# Substitutions in a minibinder against the OmpA-like domain of porin F

The target is the OmpA-like domain of outer membrane porin F from Pseudomonas aeruginosa.

Target sequence: AVAEVVRVQLDVKFDFDKSKVKENSYADIKNLADFMKQYPSTSTTVEGHTDSVGTDAYNQKLSERRANAVRDVLVNEYGVEGGRVNAVGYGESRPVADNATAEGRAINRRVEAEVEAEA

Starting binder sequence: EERLRGLSREEKIRVILREYREDVEELFRRFRIHVERALREAEEEELEEELRKLRRSYGRAFRASRRHYARELRRA

Predicted structure:
């Protein structure tokens, strides 16, 4: 029989050129952290992203900083064990919105994560 | 397109032009910040290449913005 799967997804937005986690994002990060504590065998990869503007090298580093900033909140603020959280940056390579508009670029400036558990 | 629903043609055009101007202003501000950073931080032998990369990236961004808003004006 197929086991039931429960899932939590995280999508944290960032201002231009910033890797600071905004105050209004902490509740969503806490929700992911609480889920991981409820299901202690889970792990996740936190994936950082930029919009398409700026050099590839700069955007790669910025995406890495964003991913690490969210990882640090999970680990240091909410106590998820560090070995359970990996951080990766994808630079501008994985857009989910149109980079031609300011609105689309704001959507692309993000960190994503997903955790699944068998209930 | 949802943000333009119910507006007269004249009002649609005004919104599109304002948004385009705001986008150009954002892109220029970002370009200046990155150029100034390159001037401060790049080694002398790397600076010309870094500036060329920035010009290409921002050139693409400005052209994409222009094409987007030109298309919206044609549809208004």
């Amino acid at each position: 029989a197929v086991a039931e799967v429960v899932r939590v997804q995280l999508d944290v937005k960032f201002d231009f050129d910033k890797s600071k986690v905004k105050e209004n994002s902490y509740a969503d990060i806490k929700n992911l952290a609480d889920f991981m504590k409820q299901y202690p065998s889970t792990s996740t990869t936190v994936e950082g992203h930029t919009d398409s503007v700026g050099t590839d090298a700069y955007n790669q580093k910025l995406s890495e900083r964003r991913a690490n900033a969210v990882r640090d909140v999970l680990v240091n603020e909410y106590g998820v064990e560090g070995g359970r959280v990996n951080a990766v940056g994808y630079g501008e390579s994985r857009p989910v919105a149109d980079n031609a508009t300011a609105e689309g670029r704001a959507i692309n400036r993000r960190v994503e994560a997903e955790v699944e558990a068998e209930a | 397109e949802e943000r333009l629903r119910g507006l007269s043609r004249e009002e649609k055009i005004r919104v599109i032009l304002r948004e385009y101007r705001e986008d150009v202003e954002e892109l220029f501000r970002r370009f200046r910040i990155h150029v100034e950073r390159a001037l401060r931080e790049a080694e002398e032998e790397e600076l010309e290449e870094e500036l060329r990369k920035l010009r290409r990236s921002y050139g693409r961004a400005f052209r994409a913005s222009r094409r987007h808003y030109a298309r919206e004006l044609r549809r208004a």

All structures and effects on binding described here are computed predictions, not measurements.

## Around target Val53 and Phe16

Q: If the starting binder acquires Ala61→Phe, which way does binding move?

A: Sharply downward, by prediction. Ala61, in helix 2, rests against target Val53, and with Phe the binder has no reliable placement. The ring is probably too bulky for that space.

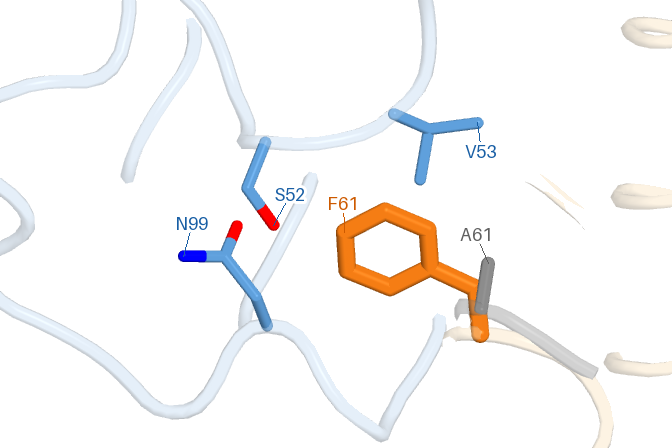
Ala61→Phe, with the old side chain gray, the new one orange, and target Ser52, Val53 and Asn99 blue. Only one of the repeated predictions is pictured each time, with dashes for its possible hydrogen bonds; the text goes by what most predictions agree on, which may be fewer bonds.

Q: How would His34→Glu change the interaction?

A: It is predicted to strengthen it, and this variant becomes the working design. In helix 1, His34 touches target Phe16 and Tyr58, while Glu keeps only Phe16. These contacts do not explain the gain.

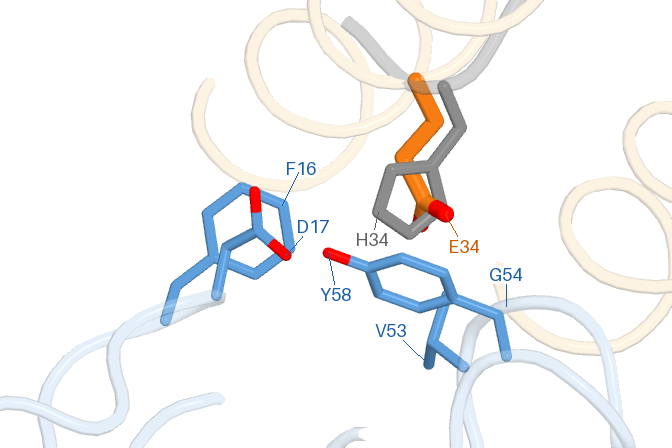
His34→Glu beside target Phe16, Asp17 and Tyr58.

Q: Does Leu7→Met + Glu34→His + Arg40→Lys reduce affinity?

A: Yes, predicted affinity falls. His34 regains target Tyr58, but binder Ile33 loses target Phe16. Positions 7 and 40 make no lasting target contact, so the return to His is the likeliest cause.

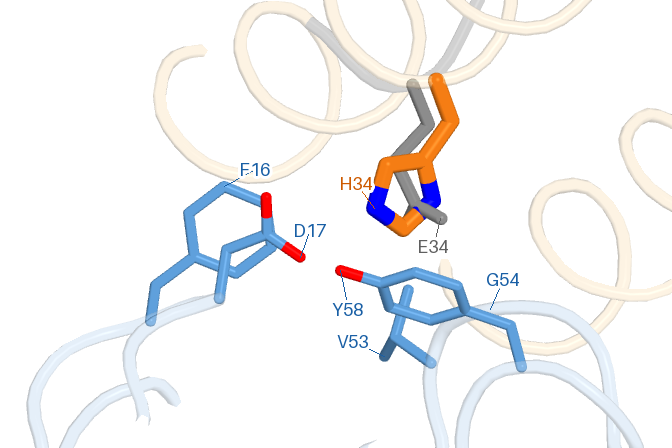
Glu34→His beside target Phe16, Asp17 and Tyr58.

Q: Where would Arg30→Ala + Glu44→Asp + Tyr58→Phe take binding?

A: Far downward in the prediction, which yields no dependable complex. Ala cannot reproduce Arg30's salt bridge to target Asp51 or its reach to Phe16 and Val53. Binder Tyr58 also touches Val53, while loop residue 44 changes too, so the blame cannot be assigned.

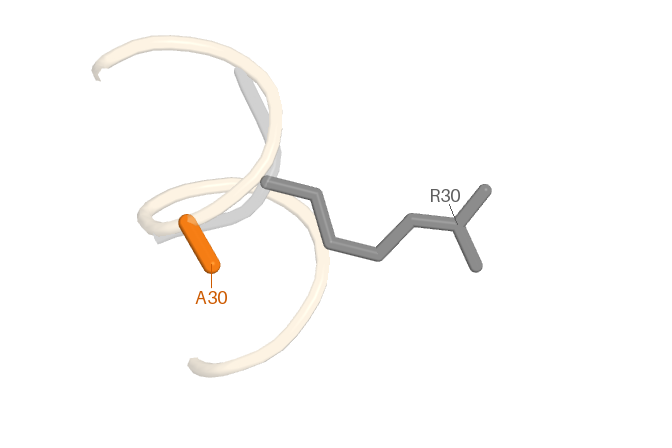
Arg30→Ala, with the old binder overlaid on the new pose and no target residue near enough to draw.

Q: What would Arg30→Tyr do to the interaction?

A: It is expected to strengthen it slightly, and Tyr30 is carried forward. This helix 1 position keeps target Phe16 but gives up the Asp51 salt bridge and its packing and backbone hydrogen bond with Val53. Binder Ala61 also loses Val53. Removing a positive charge near target Arg105 and Arg109 may outweigh these losses.

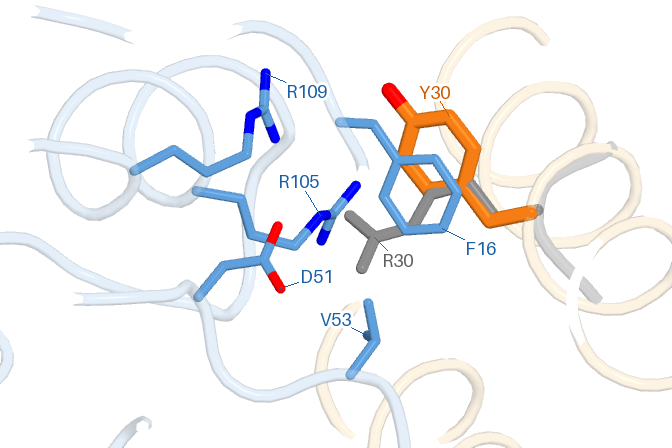
Arg30→Tyr among target Phe16, Asp51, Val53, Arg105 and Arg109.

Q: Does Ile33→Thr + Arg37→Pro + Glu50→Ile lower affinity?

A: Yes, computed affinity drops steeply, and the binder's position becomes uncertain. Beforehand, Ile33 touches target Phe16, Arg37 engages target Asp17 and Tyr58, and Glu50 grazes target Thr55. Proline removes a salt bridge and may distort helix 1, though its effect is not isolated.

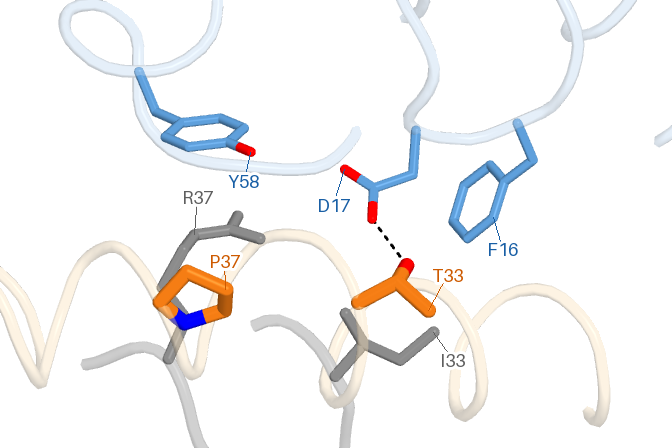
Ile33→Thr + Arg37→Pro near target Phe16, Asp17 and Tyr58.

## The binder's C-terminal end and the polar contacts

Q: If the working design acquires Arg75→Glu, which way does binding move?

A: Probably nowhere; the prediction stays flat and Arg75 remains. Neither side chain, at the end of helix 2, holds a target contact. Binder His68 gains one with target Ala100, without evident benefit.

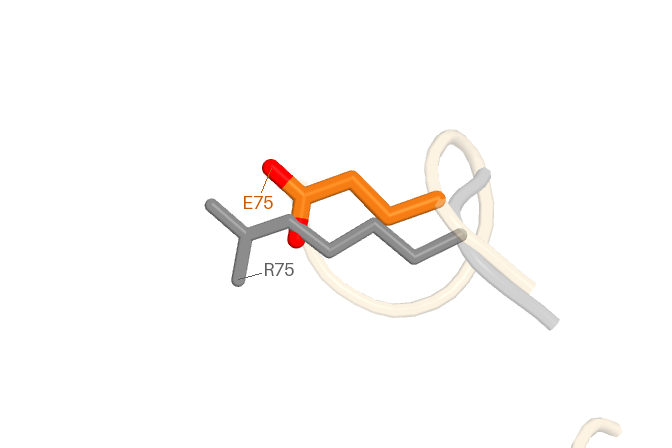
Arg75→Glu, with no target residue near enough to draw.

Q: How would Asp23→Asn change the interaction?

A: Little change is predicted, and the variant is set aside. Asp23, in helix 1, forms a salt bridge with target Arg105. Asn instead hydrogen-bonds to Arg105 and the backbone of target Ala100 and Ala102, and touches Thr101. The exchange appears roughly even.

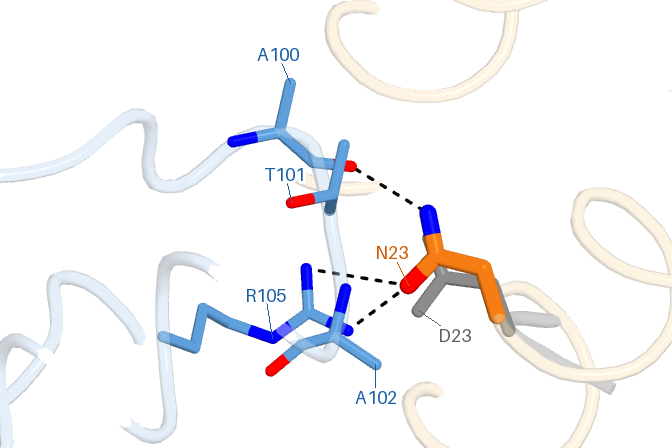
Asp23→Asn beside target Ala100, Thr101, Ala102 and Arg105.

Q: Does Arg37→Lys reduce affinity?

A: Yes, modelled affinity falls greatly. Lys keeps the salt bridge to target Asp17 but replaces packing against target Tyr58 with a hydrogen bond. Binder Ile33, Leu54 and Ala64 lose contacts, while Asp23 and His68 gain some. Charge alone seems insufficient; arginine's flat guanidinium group may suit the tyrosine ring.

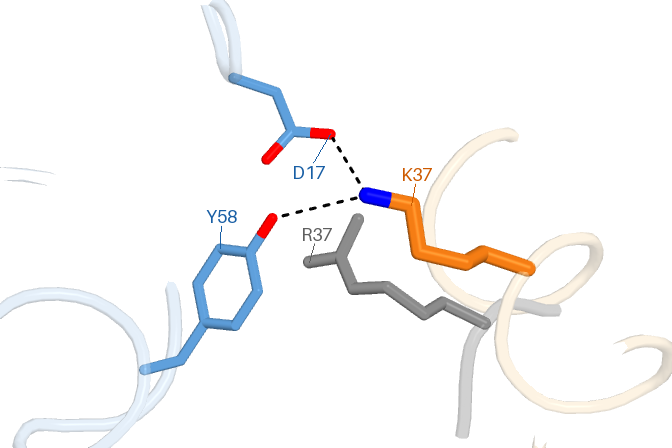
Arg37→Lys beside target Asp17 and Tyr58.

## Target Ser52 to Thr55 and Ala100 to Arg105

Q: Where would Tyr58→Met in the binder take binding?

A: Downward, according to the prediction. In helix 2, Tyr58 lies against target Val53, whereas Met finds no stable partner, and binder Ser57 stops packing against target Gly54. A rigid ring may support this target loop better than a flexible chain.

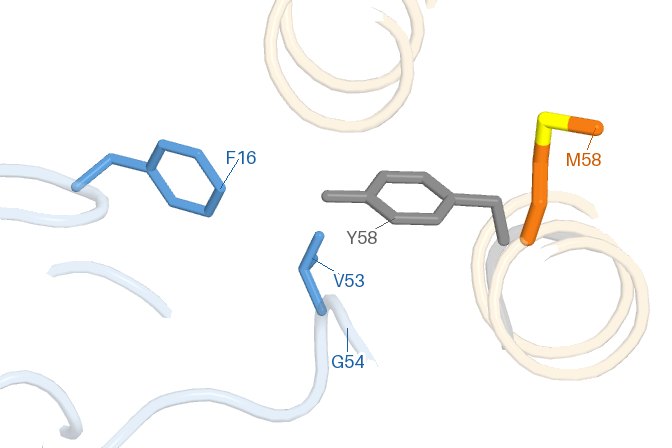
Binder Tyr58→Met near target Phe16, Val53 and Gly54.

Q: What would Asp23→Gln + Leu54→Asn + Ser57→Phe do to the interaction?

A: It is predicted to weaken it severely, leaving no convincing bound arrangement. Asp23 pairs with target Arg105, Leu54 covers target Gly54 and Thr55, and Ser57 hydrogen-bonds to the backbone of target Ser52 and Gly54. A Phe side chain cannot make those bonds, but any of the substitutions could contribute.

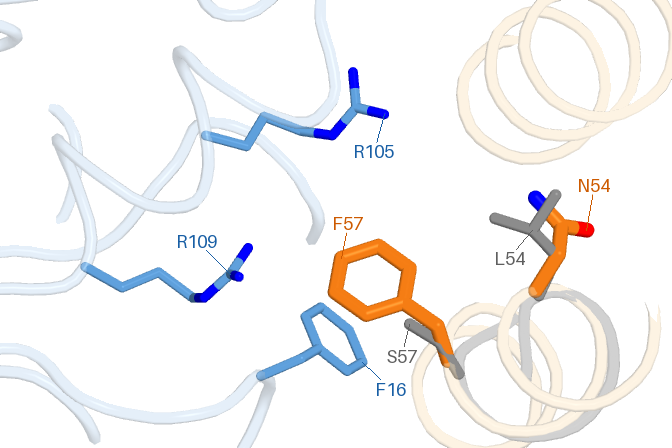
Leu54→Asn + Ser57→Phe, with the old binder overlaid on the new pose, near target Phe16, Arg105 and Arg109.

Q: Does Asp23→Asn + Tyr30→Phe + Glu45→Gly lower affinity?

A: No, predicted affinity rises slightly, and this becomes the working design. Asn23 again trades its salt bridge for hydrogen bonds, Phe30 keeps target Phe16, and loop position 45 has no regular target contact. Binder Glu26 gains target Ala102, and His68 gains Ala100. Asn23 was neutral alone, so the gain may come from the other substitutions or the combination.

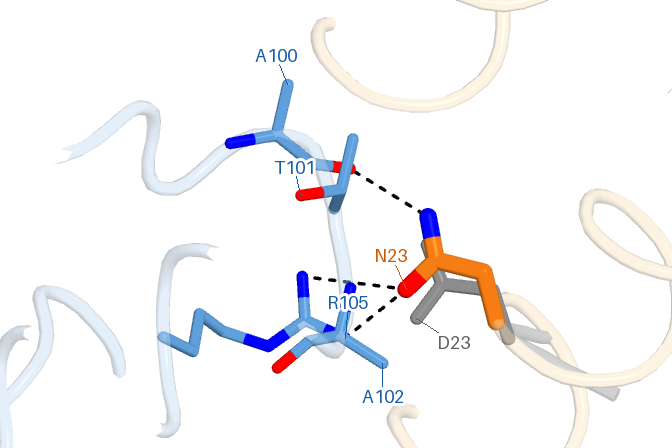
Asp23→Asn beside target Ala100, Thr101, Ala102 and Arg105.

Q: If the working design acquires Glu34→Tyr + Leu54→Tyr + Tyr58→Phe, which way does binding move?

A: Steeply downward, by prediction. Tyr34 keeps target Phe16 and adds target Val53, Gly54 and Tyr58, while Phe58 retains Val53. Position 54 loses Gly54, and binder Lys53 loses target Thr55. The contacts identify no clear cause, and they show that added packing need not improve a design.

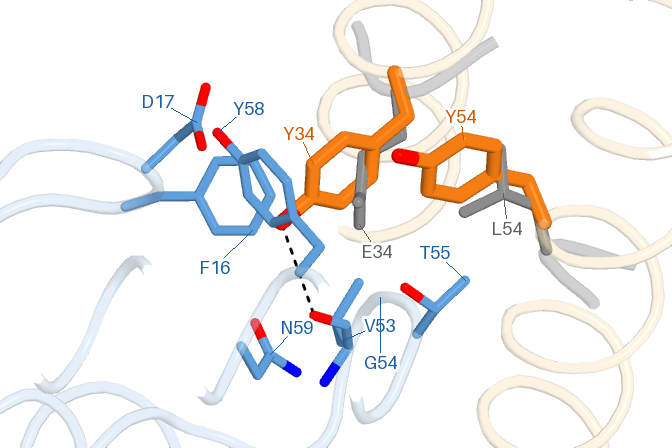
Glu34→Tyr + Leu54→Tyr near target Phe16, Val53, Gly54, Thr55 and Tyr58.

Q: How would Asn23→Glu change the interaction?

A: It is expected to weaken it greatly. Asn's hydrogen bonds to target Ala100, Ala102 and Arg105 give way to a complex with no trustworthy geometry. Since Asp is tolerated here, extra length is a likelier problem than charge.

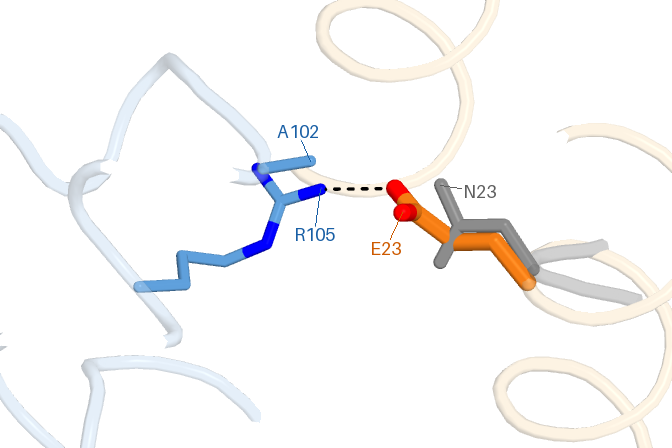
Asn23→Glu, with the old binder overlaid on the new pose, near target Ala102 and Arg105.

Q: Does Glu50→Thr reduce affinity?

A: No, computed affinity holds steady, and Glu50 stays. Either side chain only brushes target Thr55 from helix 2, suggesting a peripheral position.

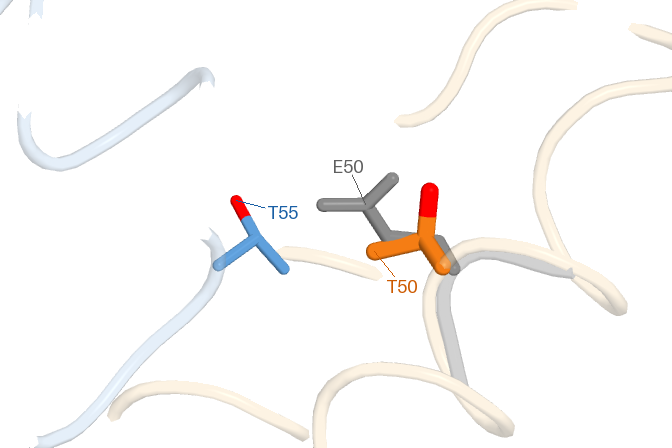
Glu50→Thr near target Thr55.

## Helix 1 against target Phe16 and Asp17

Q: Where would Arg37→Ile take binding?

A: Downward in the prediction. Short, nonpolar Ile hardly reaches target Asp17 and Tyr58, forfeiting the salt bridge, hydrogen bond and packing. Binder Glu34 also now sits near the like-charged Asp17. The contacts do not explain why Lys cost more.

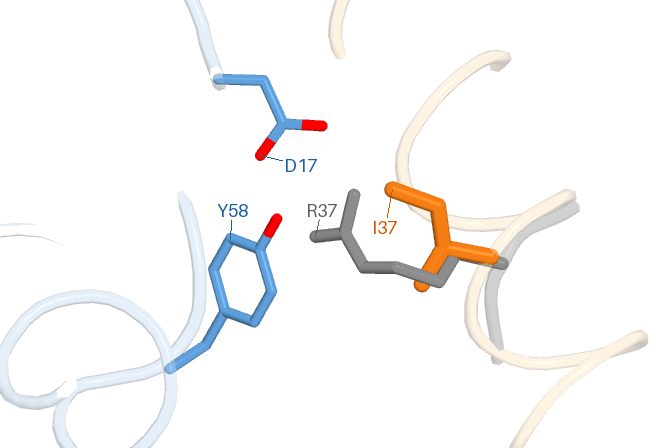
Arg37→Ile beside target Asp17 and Tyr58.

Q: What would Glu34→His + Glu36→Asp + Ser65→Ala do to the interaction?

A: It is predicted to leave it about the same, and the variant is not kept. Position 34 still touches target Phe16, 36 has no consistent partner, and 65 skims target Ala100. Binder Asn23 and Glu26 lose some contacts. His34 fared worse earlier, so Glu's advantage may depend on context.

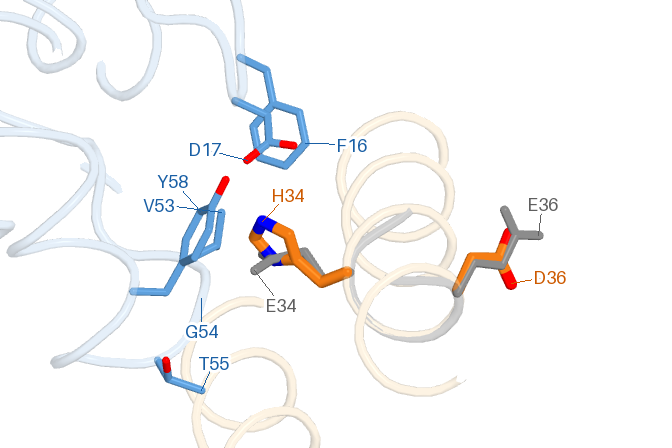
Glu34→His + Glu36→Asp, shown with target Phe16, Asp17 and Tyr58.

Q: Does Phe30→Arg lower affinity?

A: Yes, modelled affinity decreases. Arg keeps target Phe16 and restores the Asp51 salt bridge and Val53 contacts, but again approaches target Arg105 and Arg109. Binder Asn23 and Glu26 lose their hold on target Ala102. Repulsion plausibly costs more than the salt bridge returns.

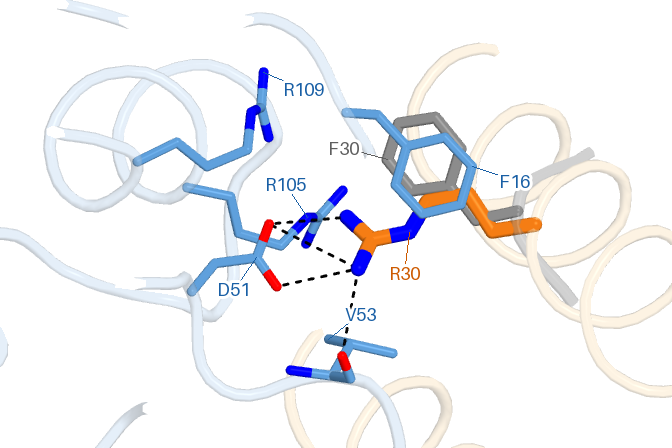
Phe30→Arg among target Phe16, Asp51, Val53, Arg105 and Arg109.

Q: If the working design acquires Phe30→Met, which way does binding move?

A: Downward, by prediction. Met keeps target Phe16 and adds Val53, while binder Glu26 loses target Ala102 and Arg37 loses its hydrogen bond to target Tyr58. Met is also uncharged, so the aromatic ring itself seems to matter.

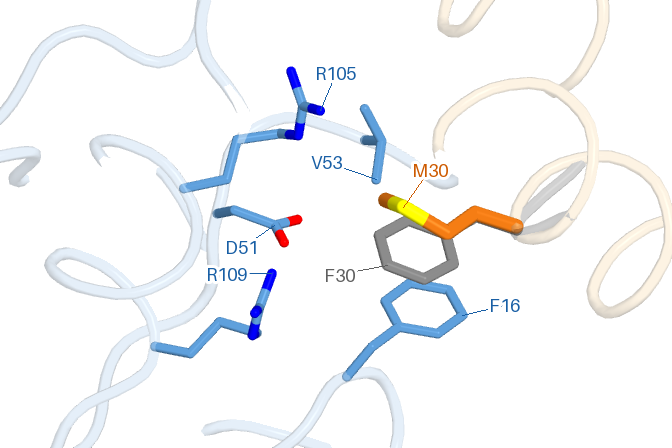
Phe30→Met among target Phe16, Asp51, Val53, Arg105 and Arg109.

## The whole interface

The best design carries Asp23→Asn + Arg30→Phe + His34→Glu + Glu45→Gly. It is predicted to bind far better than the start, with a confidently modelled interface.

Final sequence: EERLRGLSREEKIRVILREYRENVEELFRFFRIEVERALREAEEGELEEELRKLRRSYGRAFRASRRHYARELRRA

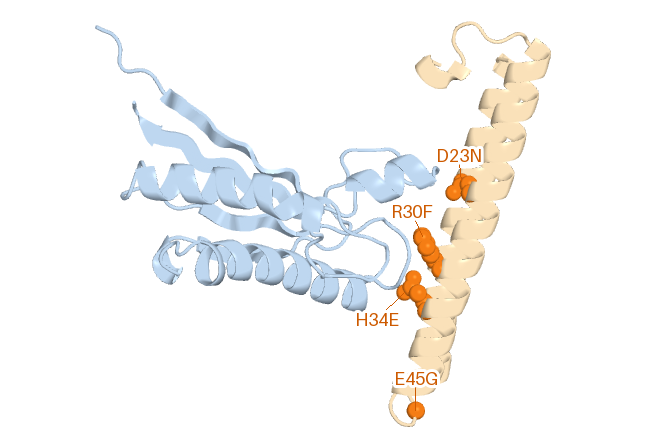
The final complex, with the target pale blue, the binder pale orange and the side chains that differ from the start as orange spheres.

On binder helix 1, the predictions favor an aromatic residue at 30, joined by Ile33 and Glu34 against target Phe16, and Arg at 37 to engage both target Asp17 and Tyr58. They favor a short polar side chain, Asn or Asp, at 23, which meets target Arg105 alongside binder Glu26 and Leu27.

On helix 2, they favor keeping Tyr58 against target Val53 and a small residue at 61. Binder Lys53, Leu54 and Ser57 line target Gly54 and Thr55, and binder His68 meets target Ala100 and Thr101, though none is tested alone.

The predictions argue against Arg or Met at 30, Glu at 23, Lys or Ile at 37, Met at 58 and a bulky ring at 61.